User: The surface to cover on UPF0102 protein LBMAG06_06950, from Actinomycetota, is mostly the exposed side of helices, with nonpolar patches set among arginines, plus a strand and nearby loops. The binder is a nanobody. Both chains are numbered sequentially from their first residue, not by an antibody scheme.
Target sequence: MTAHERAVVRMARARWAEDLVASTYQRDGYEIIARNWHCREGELDIVAVLQEARVKTIVVVEVRARASNYFGSALESVTPAKQKKLRSAAKKFLAKQSINYSAVRFDVASVMGVKIEIVRDAF
Starting binder sequence: QVQLQESGGGLVQSGGSLRLSCAASRNISSFLYLGWYRQAPGNQRELVASIFVGDPPAYVDSVKGRFTISRDIAENTVYLQMNSLNPEDTAVYYCKGFLLIGGRFKNYWGKGTQVTVSS

Predicted structure:
Amino acid sequence: MTAHERAVVRMARARWAEDLVASTYQRDGYEIIARNWHCREGELDIVAVLQEARVKTIVVVEVRARASNYFGSALESVTPAKQKKLRSAAKKFLAKQSINYSAVRFDVASVMGVKIEIVRDAF
Amino acid sequence: QVQLQESGGGLVQSGGSLRLSCAASRNISSFLYLGWYRQAPGNQRELVASIFVGDPPAYVDSVKGRFTISRDIAENTVYLQMNSLNPEDTAVYYCKGFLLIGGRFKNYWGKGTQVTVSS
């Protein structure tokens, strides 16, 4: 497999993992309000909303796609620098949406094969 | 133009087996991903089994050890061998393909085939 073909596979795996994670959150009662949102400060893979009674929580989900034979930790790949970029991008997103909300939560979803591991409120 | 067509569904007794087929109108080696999903009444469509290019087959826990996904490149067909079926496996089963066409990633779905497992 060529370097170009490997890059295409990596992009495909990322897109597929994102779709799978989005579907999982929808099954769990979240509404997806944005995907692949970009600004100068960074990018957001998935932005979801959970409404529990009068509490509206905005959930930013960082998706990490891995090959089925990967053994590393999902959380190890979200560095403090990446966390700062995600927080900044989320702030910009929410400022533009005029959404009333009670809380913001950052989750990390790791996809390996067909398995999803979610660390809620990861940072 | 990509088309996927499932076949092999039907009614089977608990403990029985079925083999689903998904025929593709394009060489299946050009797909980056081929997979099987299912949807029971009142539920969202969920992943069952998949093949990514370069990876071994992967399965959700509820079917691991009972289902086997495979492909036949010569026949342009993806299979799902389903053994030890139980009523919870009752659903419409869908084939999904994912590939790069004209610089864009595209998803294609089959029409689905009904699997009904009686107790």
């Amino acid at each position: 497999m060529t370097a170009h073909e490997r890059a295409v596979v990596r992009m495909a795996r990322a897109r597929w993992a994102e779709d799978l994670v989005a579907s999982t959150y929808q099954r769990d009662g979240y509404e997806i309000i944005a995907r692949n949102w970009h600004c100068r400060e960074g990018e957001l893979d998935i932005v979801a909303v959970l409404q529990e009674a009068r509490v509206k929580t905005i959930v930013v989900v960082e998706v990490r796609a891995r090959a089925s034979n990967y053994f590393g930790s999902a959380l190890e790949s979200v560095t403090p620098a990446k966390q700062k970029k995600l927080r900044s991008a989320a702030k910009k997103f929410l400022a533009k949406q005029s959404i009333n909300y009670s809380a913001v939560r950052f989750d990390v979803a790791s996809v390996m094969g067909v398995k999803i591991e979610i660390v809620r409120d990861a940072f | 133009q990509v088309q996927l067509q499932e076949s092999g569904g039907g009614l089977v007794q608990s403990g029985g087996s079925l083999r689903l087929s998904c025929a593709a109108s394009r060489n299946i080696s050009s797909f980056l991903y081929l997979g099987w999903y299912r949807q029971a009444p009142g539920n969202q469509r969920e992943l069952v089994a998949s093949i990514f290019v370069g990876d071994p087959p992967a399965y959700v826990d509820s079917v691991k050890g009972r289902f086997t996904i495979s492909r036949d490149i010569a026949e342009n067909t993806v299979y799902l061998q389903m053994n030890s079926l139980n009523p919870e496996d009752t659903a419409v089963y869908y084939c999904k393909g994912f590939l790069l066409i004209g610089g864009r990633f595209k998803n294609y779905w089959g029409k689905g085939t009904q699997v009904t497992v009686s107790s």
How far can the answers be trusted?

Advisor: Structures and outcomes alike are computed, not measured, so experiments could disagree.

User: Step one puts glutamate in place of Leu32, in the binder's first CDR loop. Leu32 packs against the target's Val8 and Ala12. Should this variant bind worse than the starting design?

Advisor: Yes, it is predicted to bind worse, so the starting design remains the running best. The model gives no reliable placement for Glu32, so there are no new contacts to read. A likely reason is that a charged side chain suits a nonpolar patch poorly.

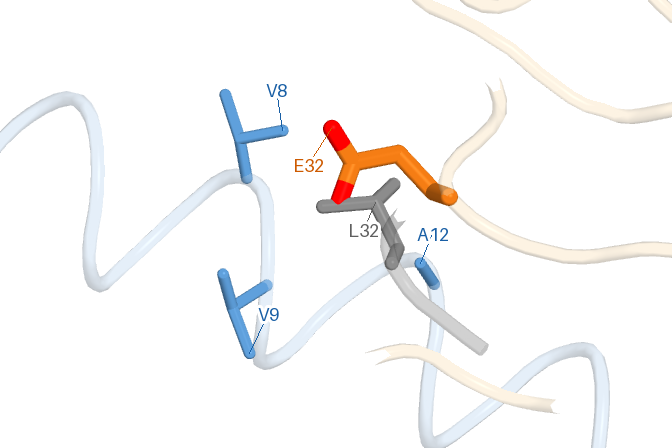
Glutamate in place of the binder's Leu32, with the old side chain in gray, the new one in orange and the target's Val8, Val9 and Ala12 in blue. Each close-up shows one of several predicted models, with close polar atoms joined by dashes; the text goes by what most predictions agree on, which may be fewer bonds.

User: Step two tries phenylalanine in place of the same Leu32, which touches the target's Val8 and Ala12. True or false: this variant binds less tightly than the running best?

Advisor: False; it is predicted to bind more tightly, and it becomes the running best. Phe32 reaches Val9 as well as Val8 and Ala12, probably because the larger nonpolar ring covers more of the patch. That seems to outweigh a loss elsewhere, the salt bridge between the binder's Asp61 and the target's Lys115.

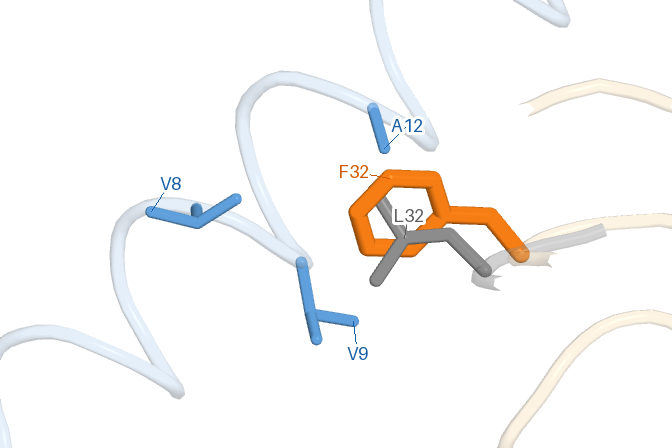
Phenylalanine in place of the binder's Leu32, beside the target's Val8, Val9 and Ala12.

User: Step three makes three substitutions: glycine in place of Phe32, tyrosine in place of Phe52 and phenylalanine in place of Tyr59. Phe32 packs on the target's Val8, Val9 and Ala12. Phe52, in the second CDR loop, packs on Ala12, Arg13 and Trp16, while Tyr59 only grazes Val114. Does this make the association less stable?

Advisor: Yes, much less stable by prediction, and the running best is unchanged. None of the three new residues is placed reliably. Glycine has no side chain to cover the nonpolar patch, which may contribute, but the blame can't be divided among three simultaneous changes.

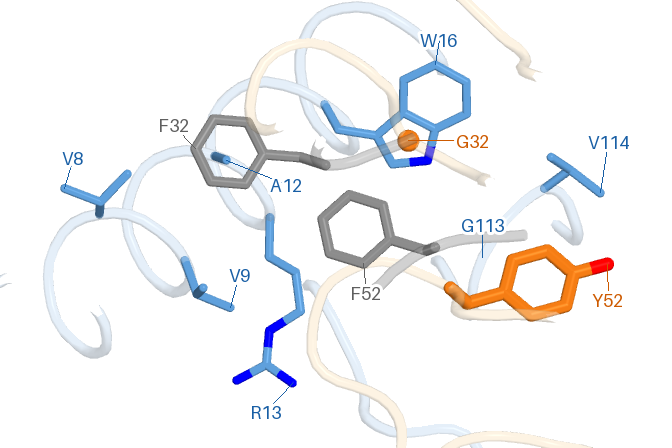
Glycine in place of the binder's Phe32 and tyrosine in place of Phe52, with the target's Val8, Val9, Ala12, Arg13, Trp16, Gly113 and Val114.

User: Step four puts alanine in place of Tyr33, the first-loop neighbor of Phe32. Tyr33 packs on the target's Trp16. True or false: relative to the running best, this favors binding?

Advisor: True, according to the model, and the alanine variant becomes the running best. Ala33 still packs on Trp16, so the contact list doesn't explain the gain. Perhaps a small side chain simply fits better there.

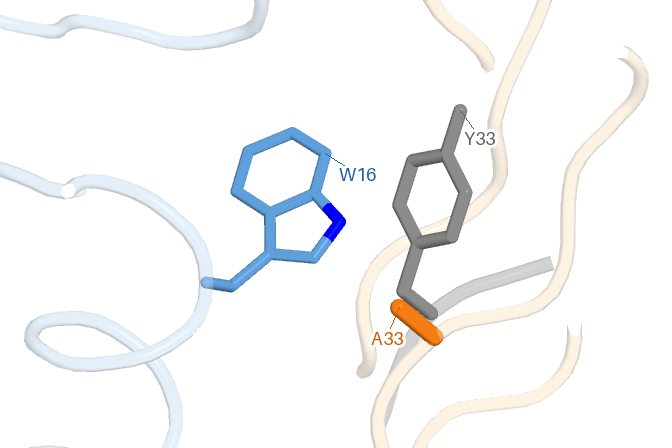
Alanine in place of the binder's Tyr33, beside the target's Trp16.

User: Step five puts phenylalanine in place of Leu34, also in the first loop. Leu34 has no lasting contact with the target. In what direction, if any, does this move binding?

Advisor: Upward, by prediction, so this variant is carried forward. Phe34 itself only brushes the target's Trp16. Other binder residues gain contacts: Leu47 with Leu20, Pro56 with Ser68 and Ala58 with Gly113. The benefit may therefore be indirect, with the larger side chain shifting its surroundings, though the contacts don't prove it.

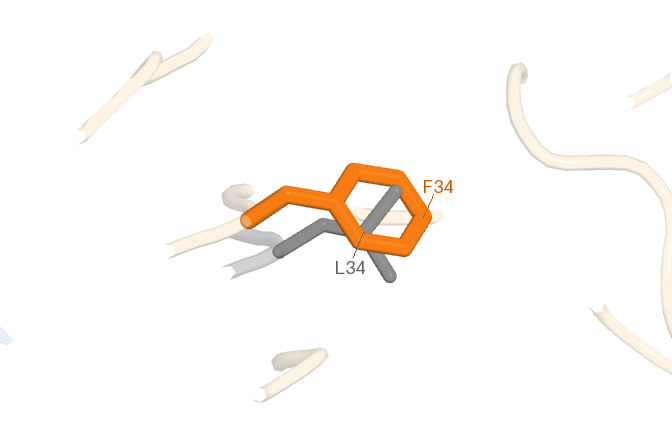
Phenylalanine in place of the binder's Leu34, with no target residue close enough to be drawn.

User: Step six puts tyrosine in place of Phe98, in the third CDR loop. Phe98 packs on the target's Ala12, Arg15 and Trp16. Is the result worse than the running best?

Advisor: Yes, worse by prediction, so Phe98 stays. Tyr98 keeps all three packing contacts and adds a side-chain hydrogen bond to the backbone of Ala12. The contacts alone would not suggest a loss; one possibility is that the added hydroxyl is costly to bury in a largely nonpolar spot.

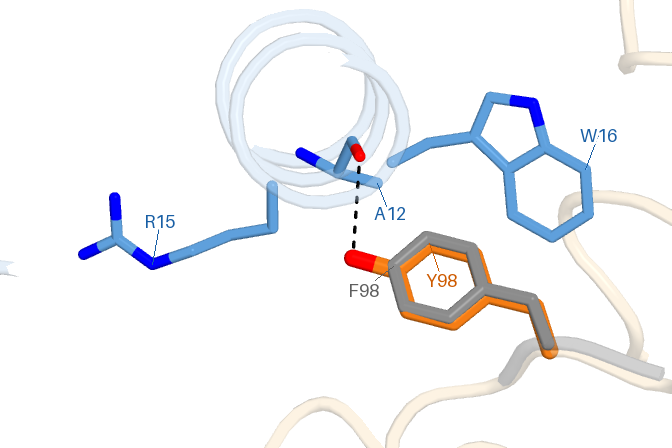
Tyrosine in place of the binder's Phe98, with the target's Ala12, Arg15 and Trp16.

User: Step seven puts valine in place of Asp55, in the second loop, where the aspartate forms a salt bridge with the target's Arg13. True or false: the variant binds less tightly than the running best?

Advisor: True; the prediction is weaker binding, and Asp55 is kept. Val55 makes no lasting contact with the target, and Pro56 loses its packing on Ser68. Valine has no charge with which to answer the arginine, which probably accounts for much of the loss.

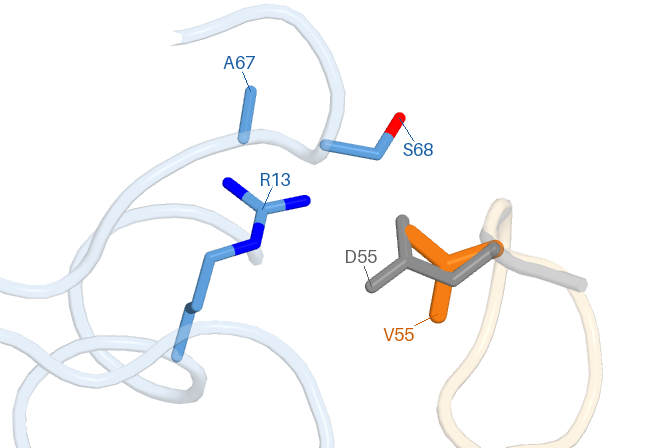
Valine in place of the binder's Asp55, near the target's Arg13, Ala67 and Ser68.

User: Step eight combines leucine in place of Phe32, arginine in place of Gly35 and histidine in place of Leu100. Phe32 covers the target's Val8, Val9 and Ala12; Gly35 grazes Trp16, and Leu100, in the third loop, grazes Val8. Is the association less stable?

Advisor: Yes, far less stable in the model, so the running best stands. Leu32 only skims Val9 and Ala12. Arg35 now packs on Trp16, His100 on Val8, and the binder's Phe52 gains Val9. Poorer cover from the smaller Leu32 may play a part, but the trio doesn't show which change does the damage.

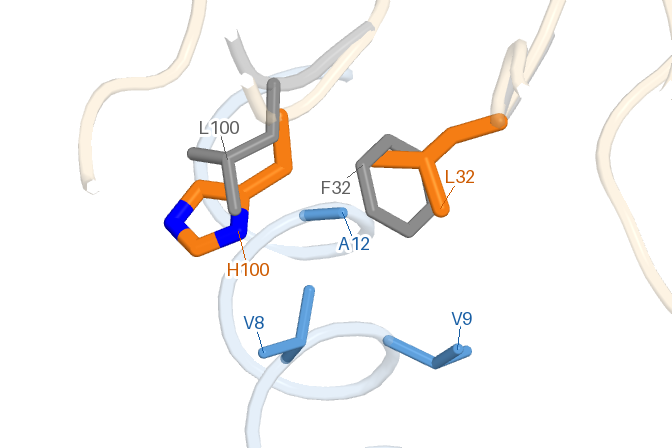
Leucine in place of the binder's Phe32 and histidine in place of Leu100, beside the target's Val8, Val9 and Ala12.

User: Step nine puts isoleucine in place of Leu99, a third-loop residue with no lasting target contact. True or false: this favors binding relative to the running best?

Advisor: False; binding is predicted to be about the same, and the substitution is not carried forward. Ile99 has no lasting contact either. Swapping one nonpolar side chain for another of equal size, away from the target, plausibly changes little.

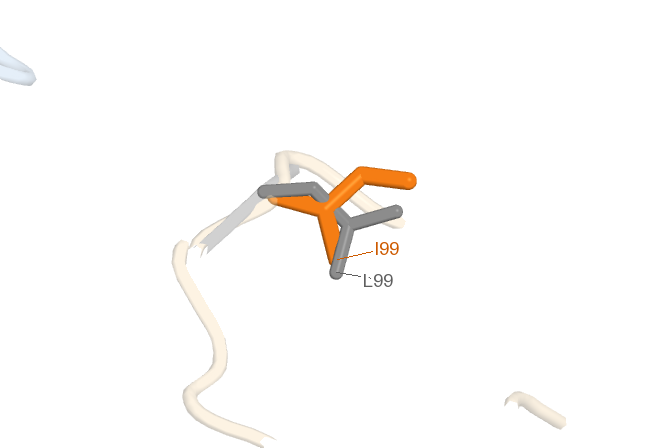
Isoleucine in place of the binder's Leu99, with no target residue close enough to be drawn.

User: Step ten returns to Phe32, which packs on the target's Val8, Val9 and Ala12, and puts tryptophan there. Which way does binding move?

Advisor: Downward, by prediction, so Phe32 remains. Trp32 touches the same three residues, and Pro56 even gains packing on the target's Asn69. The contacts don't explain the loss; tryptophan may be too bulky for this site.

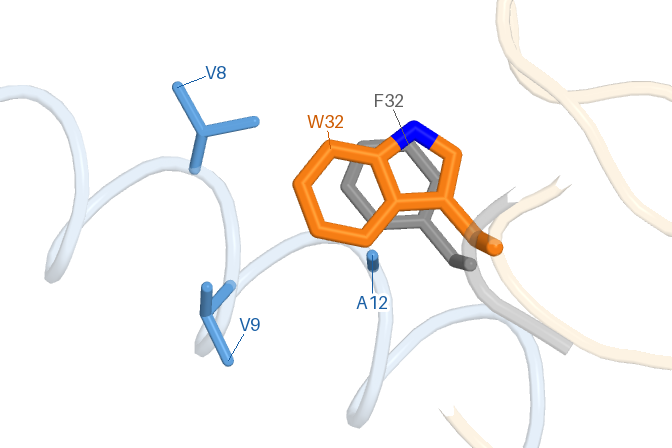
Tryptophan in place of the binder's Phe32, with the target's Val8, Val9 and Ala12.

User: Step eleven puts isoleucine in place of Asp55, the partner of the target's Arg13 in a salt bridge. Does this variant bind worse than the running best?

Advisor: Yes, it is expected to bind worse, and the running best doesn't change. Ile55 merely skims Arg13 and Ser68. As with valine, the likely problem is the missing negative charge.

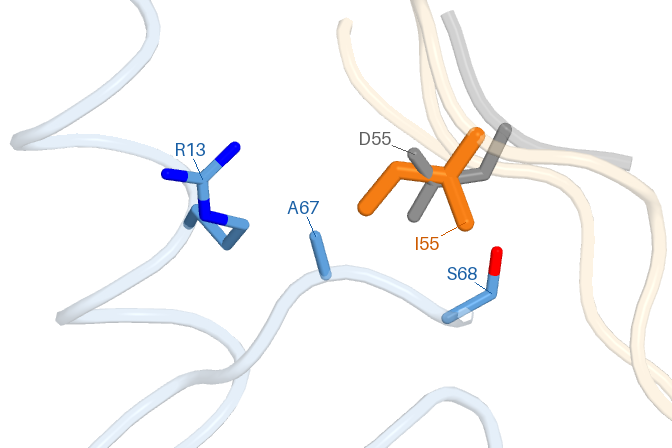
Isoleucine in place of the binder's Asp55, near the target's Arg13, Ala67 and Ser68.

User: Step twelve joins serine in place of Ala58, isoleucine in place of Leu99 and glutamate in place of Arg104. Ala58, in the second loop, packs on the target's Gly113 and Val114; Leu99 and Arg104, both in the third, have no lasting contact. True or false: the triple variant binds less tightly than the running best?

Advisor: False; it is predicted to bind more tightly, and all three substitutions enter the running best. Ser58 keeps both packing contacts and adds a side-chain hydrogen bond to the backbone of Val114. Ile99 and Glu104 still lack lasting contacts. The new hydrogen bond is a plausible source of the gain, but only the change at 99 was tested alone, with little effect, so a contribution from Glu104 can't be excluded.

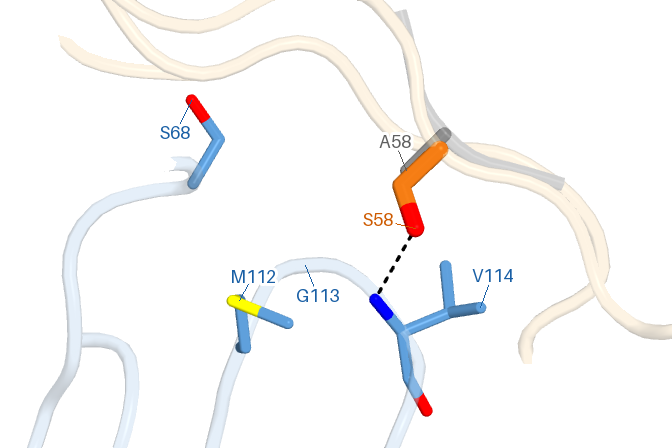
Serine in place of the binder's Ala58, with the target's Ser68, Met112, Gly113 and Val114.

User: Step thirteen puts glutamate in place of Phe52, which packs on the target's Ala12, Arg13 and Trp16. Is the association less stable?

Advisor: Yes, much less stable by prediction, and Phe52 stays. Glu52 forms a salt bridge with Arg13 and a hydrogen bond with Trp16, while Asp55 gains a hydrogen bond with Ser68. These polar contacts apparently don't repay the loss of a large nonpolar ring.

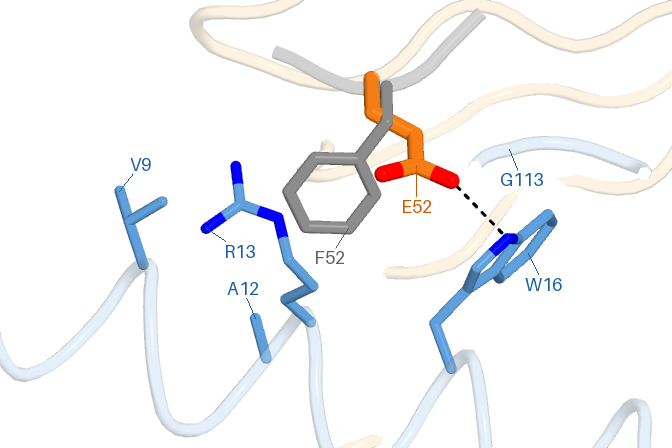
Glutamate in place of the binder's Phe52, with the target's Val9, Ala12, Arg13, Trp16 and Gly113.

User: Step fourteen puts asparagine in place of Phe32, the residue covering the target's Val8, Val9 and Ala12. True or false: this favors binding?

Advisor: False; the model has it disfavoring binding, so the running best holds. Asn32 keeps only Ala12. Elsewhere, the binder's Ser50 gains packing on Trp16 and Leu100 on Val8. A smaller, polar side chain is probably a poor match for the two valines.

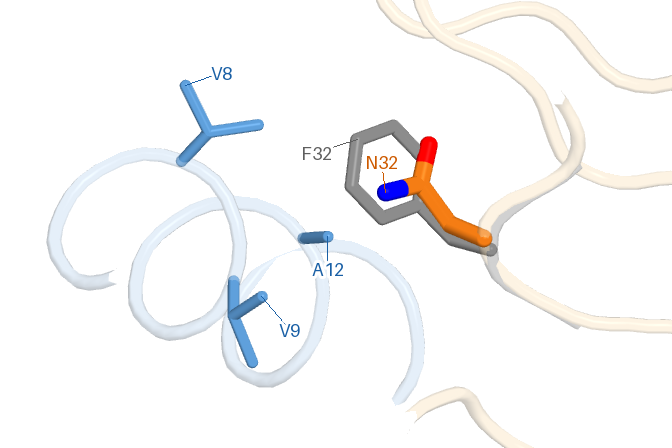
Asparagine in place of the binder's Phe32, beside the target's Val8, Val9 and Ala12.

User: Step fifteen combines isoleucine in place of Gly35, isoleucine in place of Leu100 and leucine in place of Asn107. Gly35 grazes the target's Trp16, Leu100 grazes Val8, and Asn107, in the third loop, hydrogen-bonds to Asp19. In what direction does binding move?

Advisor: Sharply downward, by prediction, and none of the three is kept. Ile35 packs on Trp16 and Ile100 on Val8, but Leu107 has no lasting contact. Around them, Leu47 gains Trp16, Asp55 gains Ala67, and Pro56 trades its packing on Ser68 for a backbone hydrogen bond to it. Phe32 loses Ala12, and Ala33 loses Trp16. Leucine can't replace asparagine's hydrogen bond, which may matter, but the three effects remain tangled.

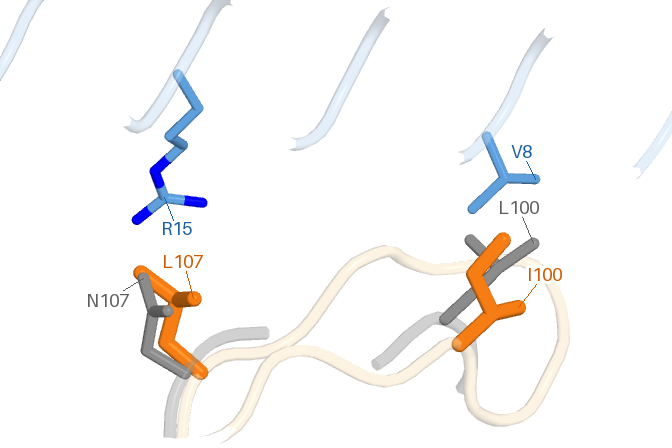
Leucine in place of the binder's Asn107 and isoleucine in place of Leu100, with the old binder laid onto the new pose and the target's Val8 and Arg15 drawn.

User: Step sixteen puts lysine in place of Asp55, which holds the salt bridge with the target's Arg13. Should this bind worse than the running best?

Advisor: Yes, worse by prediction, so Asp55 is retained. Lys55 sits near Arg13 with the same positive charge, and Pro56 loses its packing on Ser68. Repulsion in place of attraction is the probable reason.

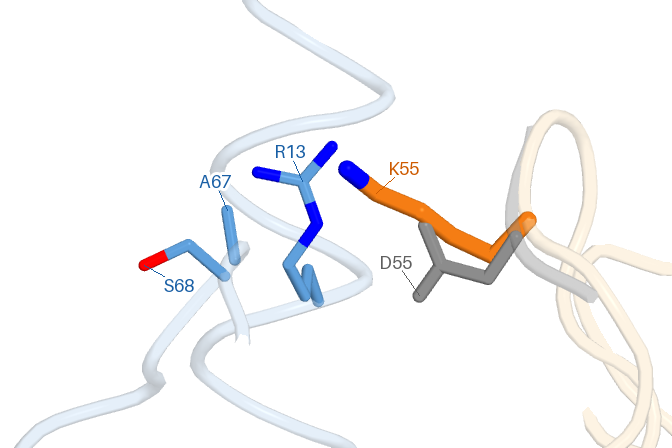
Lysine in place of the binder's Asp55, near the target's Arg13, Ala67 and Ser68.

User: Which design finishes as the overall best?

Advisor: The variant from step twelve, predicted to bind far better than the starting design. It carries Phe32, Ala33, Phe34, Ser58, Ile99 and Glu104.
Final binder sequence: QVQLQESGGGLVQSGGSLRLSCAASRNISSFFAFGWYRQAPGNQRELVASIFVGDPPSYVDSVKGRFTISRDIAENTVYLQMNSLNPEDTAVYYCKGFILIGGEFKNYWGKGTQVTVSS

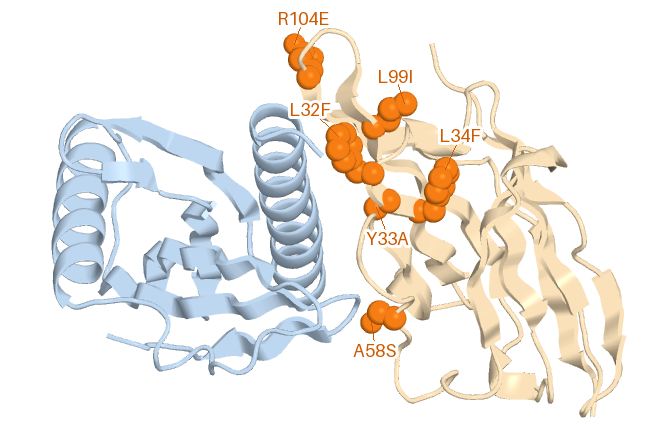
The whole final complex, with the target in pale blue, the binder in pale orange and the side chains that differ from the start as orange spheres.

User: What, then, does this target want from a binder?

Advisor: The predictions favor a nonpolar core with well-placed charges around it. At binder position 32, facing the target's Val8, Val9 and Ala12, they favor phenylalanine: leucine and tryptophan look less suitable, and glutamate and asparagine also lose out. Position 52 favors phenylalanine against Ala12, Arg13 and Trp16; glutamate is predicted to cost a great deal there even with a new salt bridge. Position 98 favors phenylalanine over tyrosine.

Position 55 favors a negative charge facing Arg13, since valine, isoleucine and lysine are all predicted to do worse in place of aspartate. Small alanine is preferred to tyrosine at 33, beside Trp16, and phenylalanine to leucine at 34, perhaps through indirect effects.

Some lessons are less certain. Serine at 58 is promising for its hydrogen bond to the backbone of Val114, but it arrived with other changes. Keeping Gly35, Leu100 and the Asn107 contact with Asp19 looks prudent, though their replacements were tested only in combinations. Overall, the predictions favor keeping polar or charged groups off the nonpolar patch and keeping the negative charge opposite Arg13. They also warn that an added contact does not guarantee a better predicted outcome.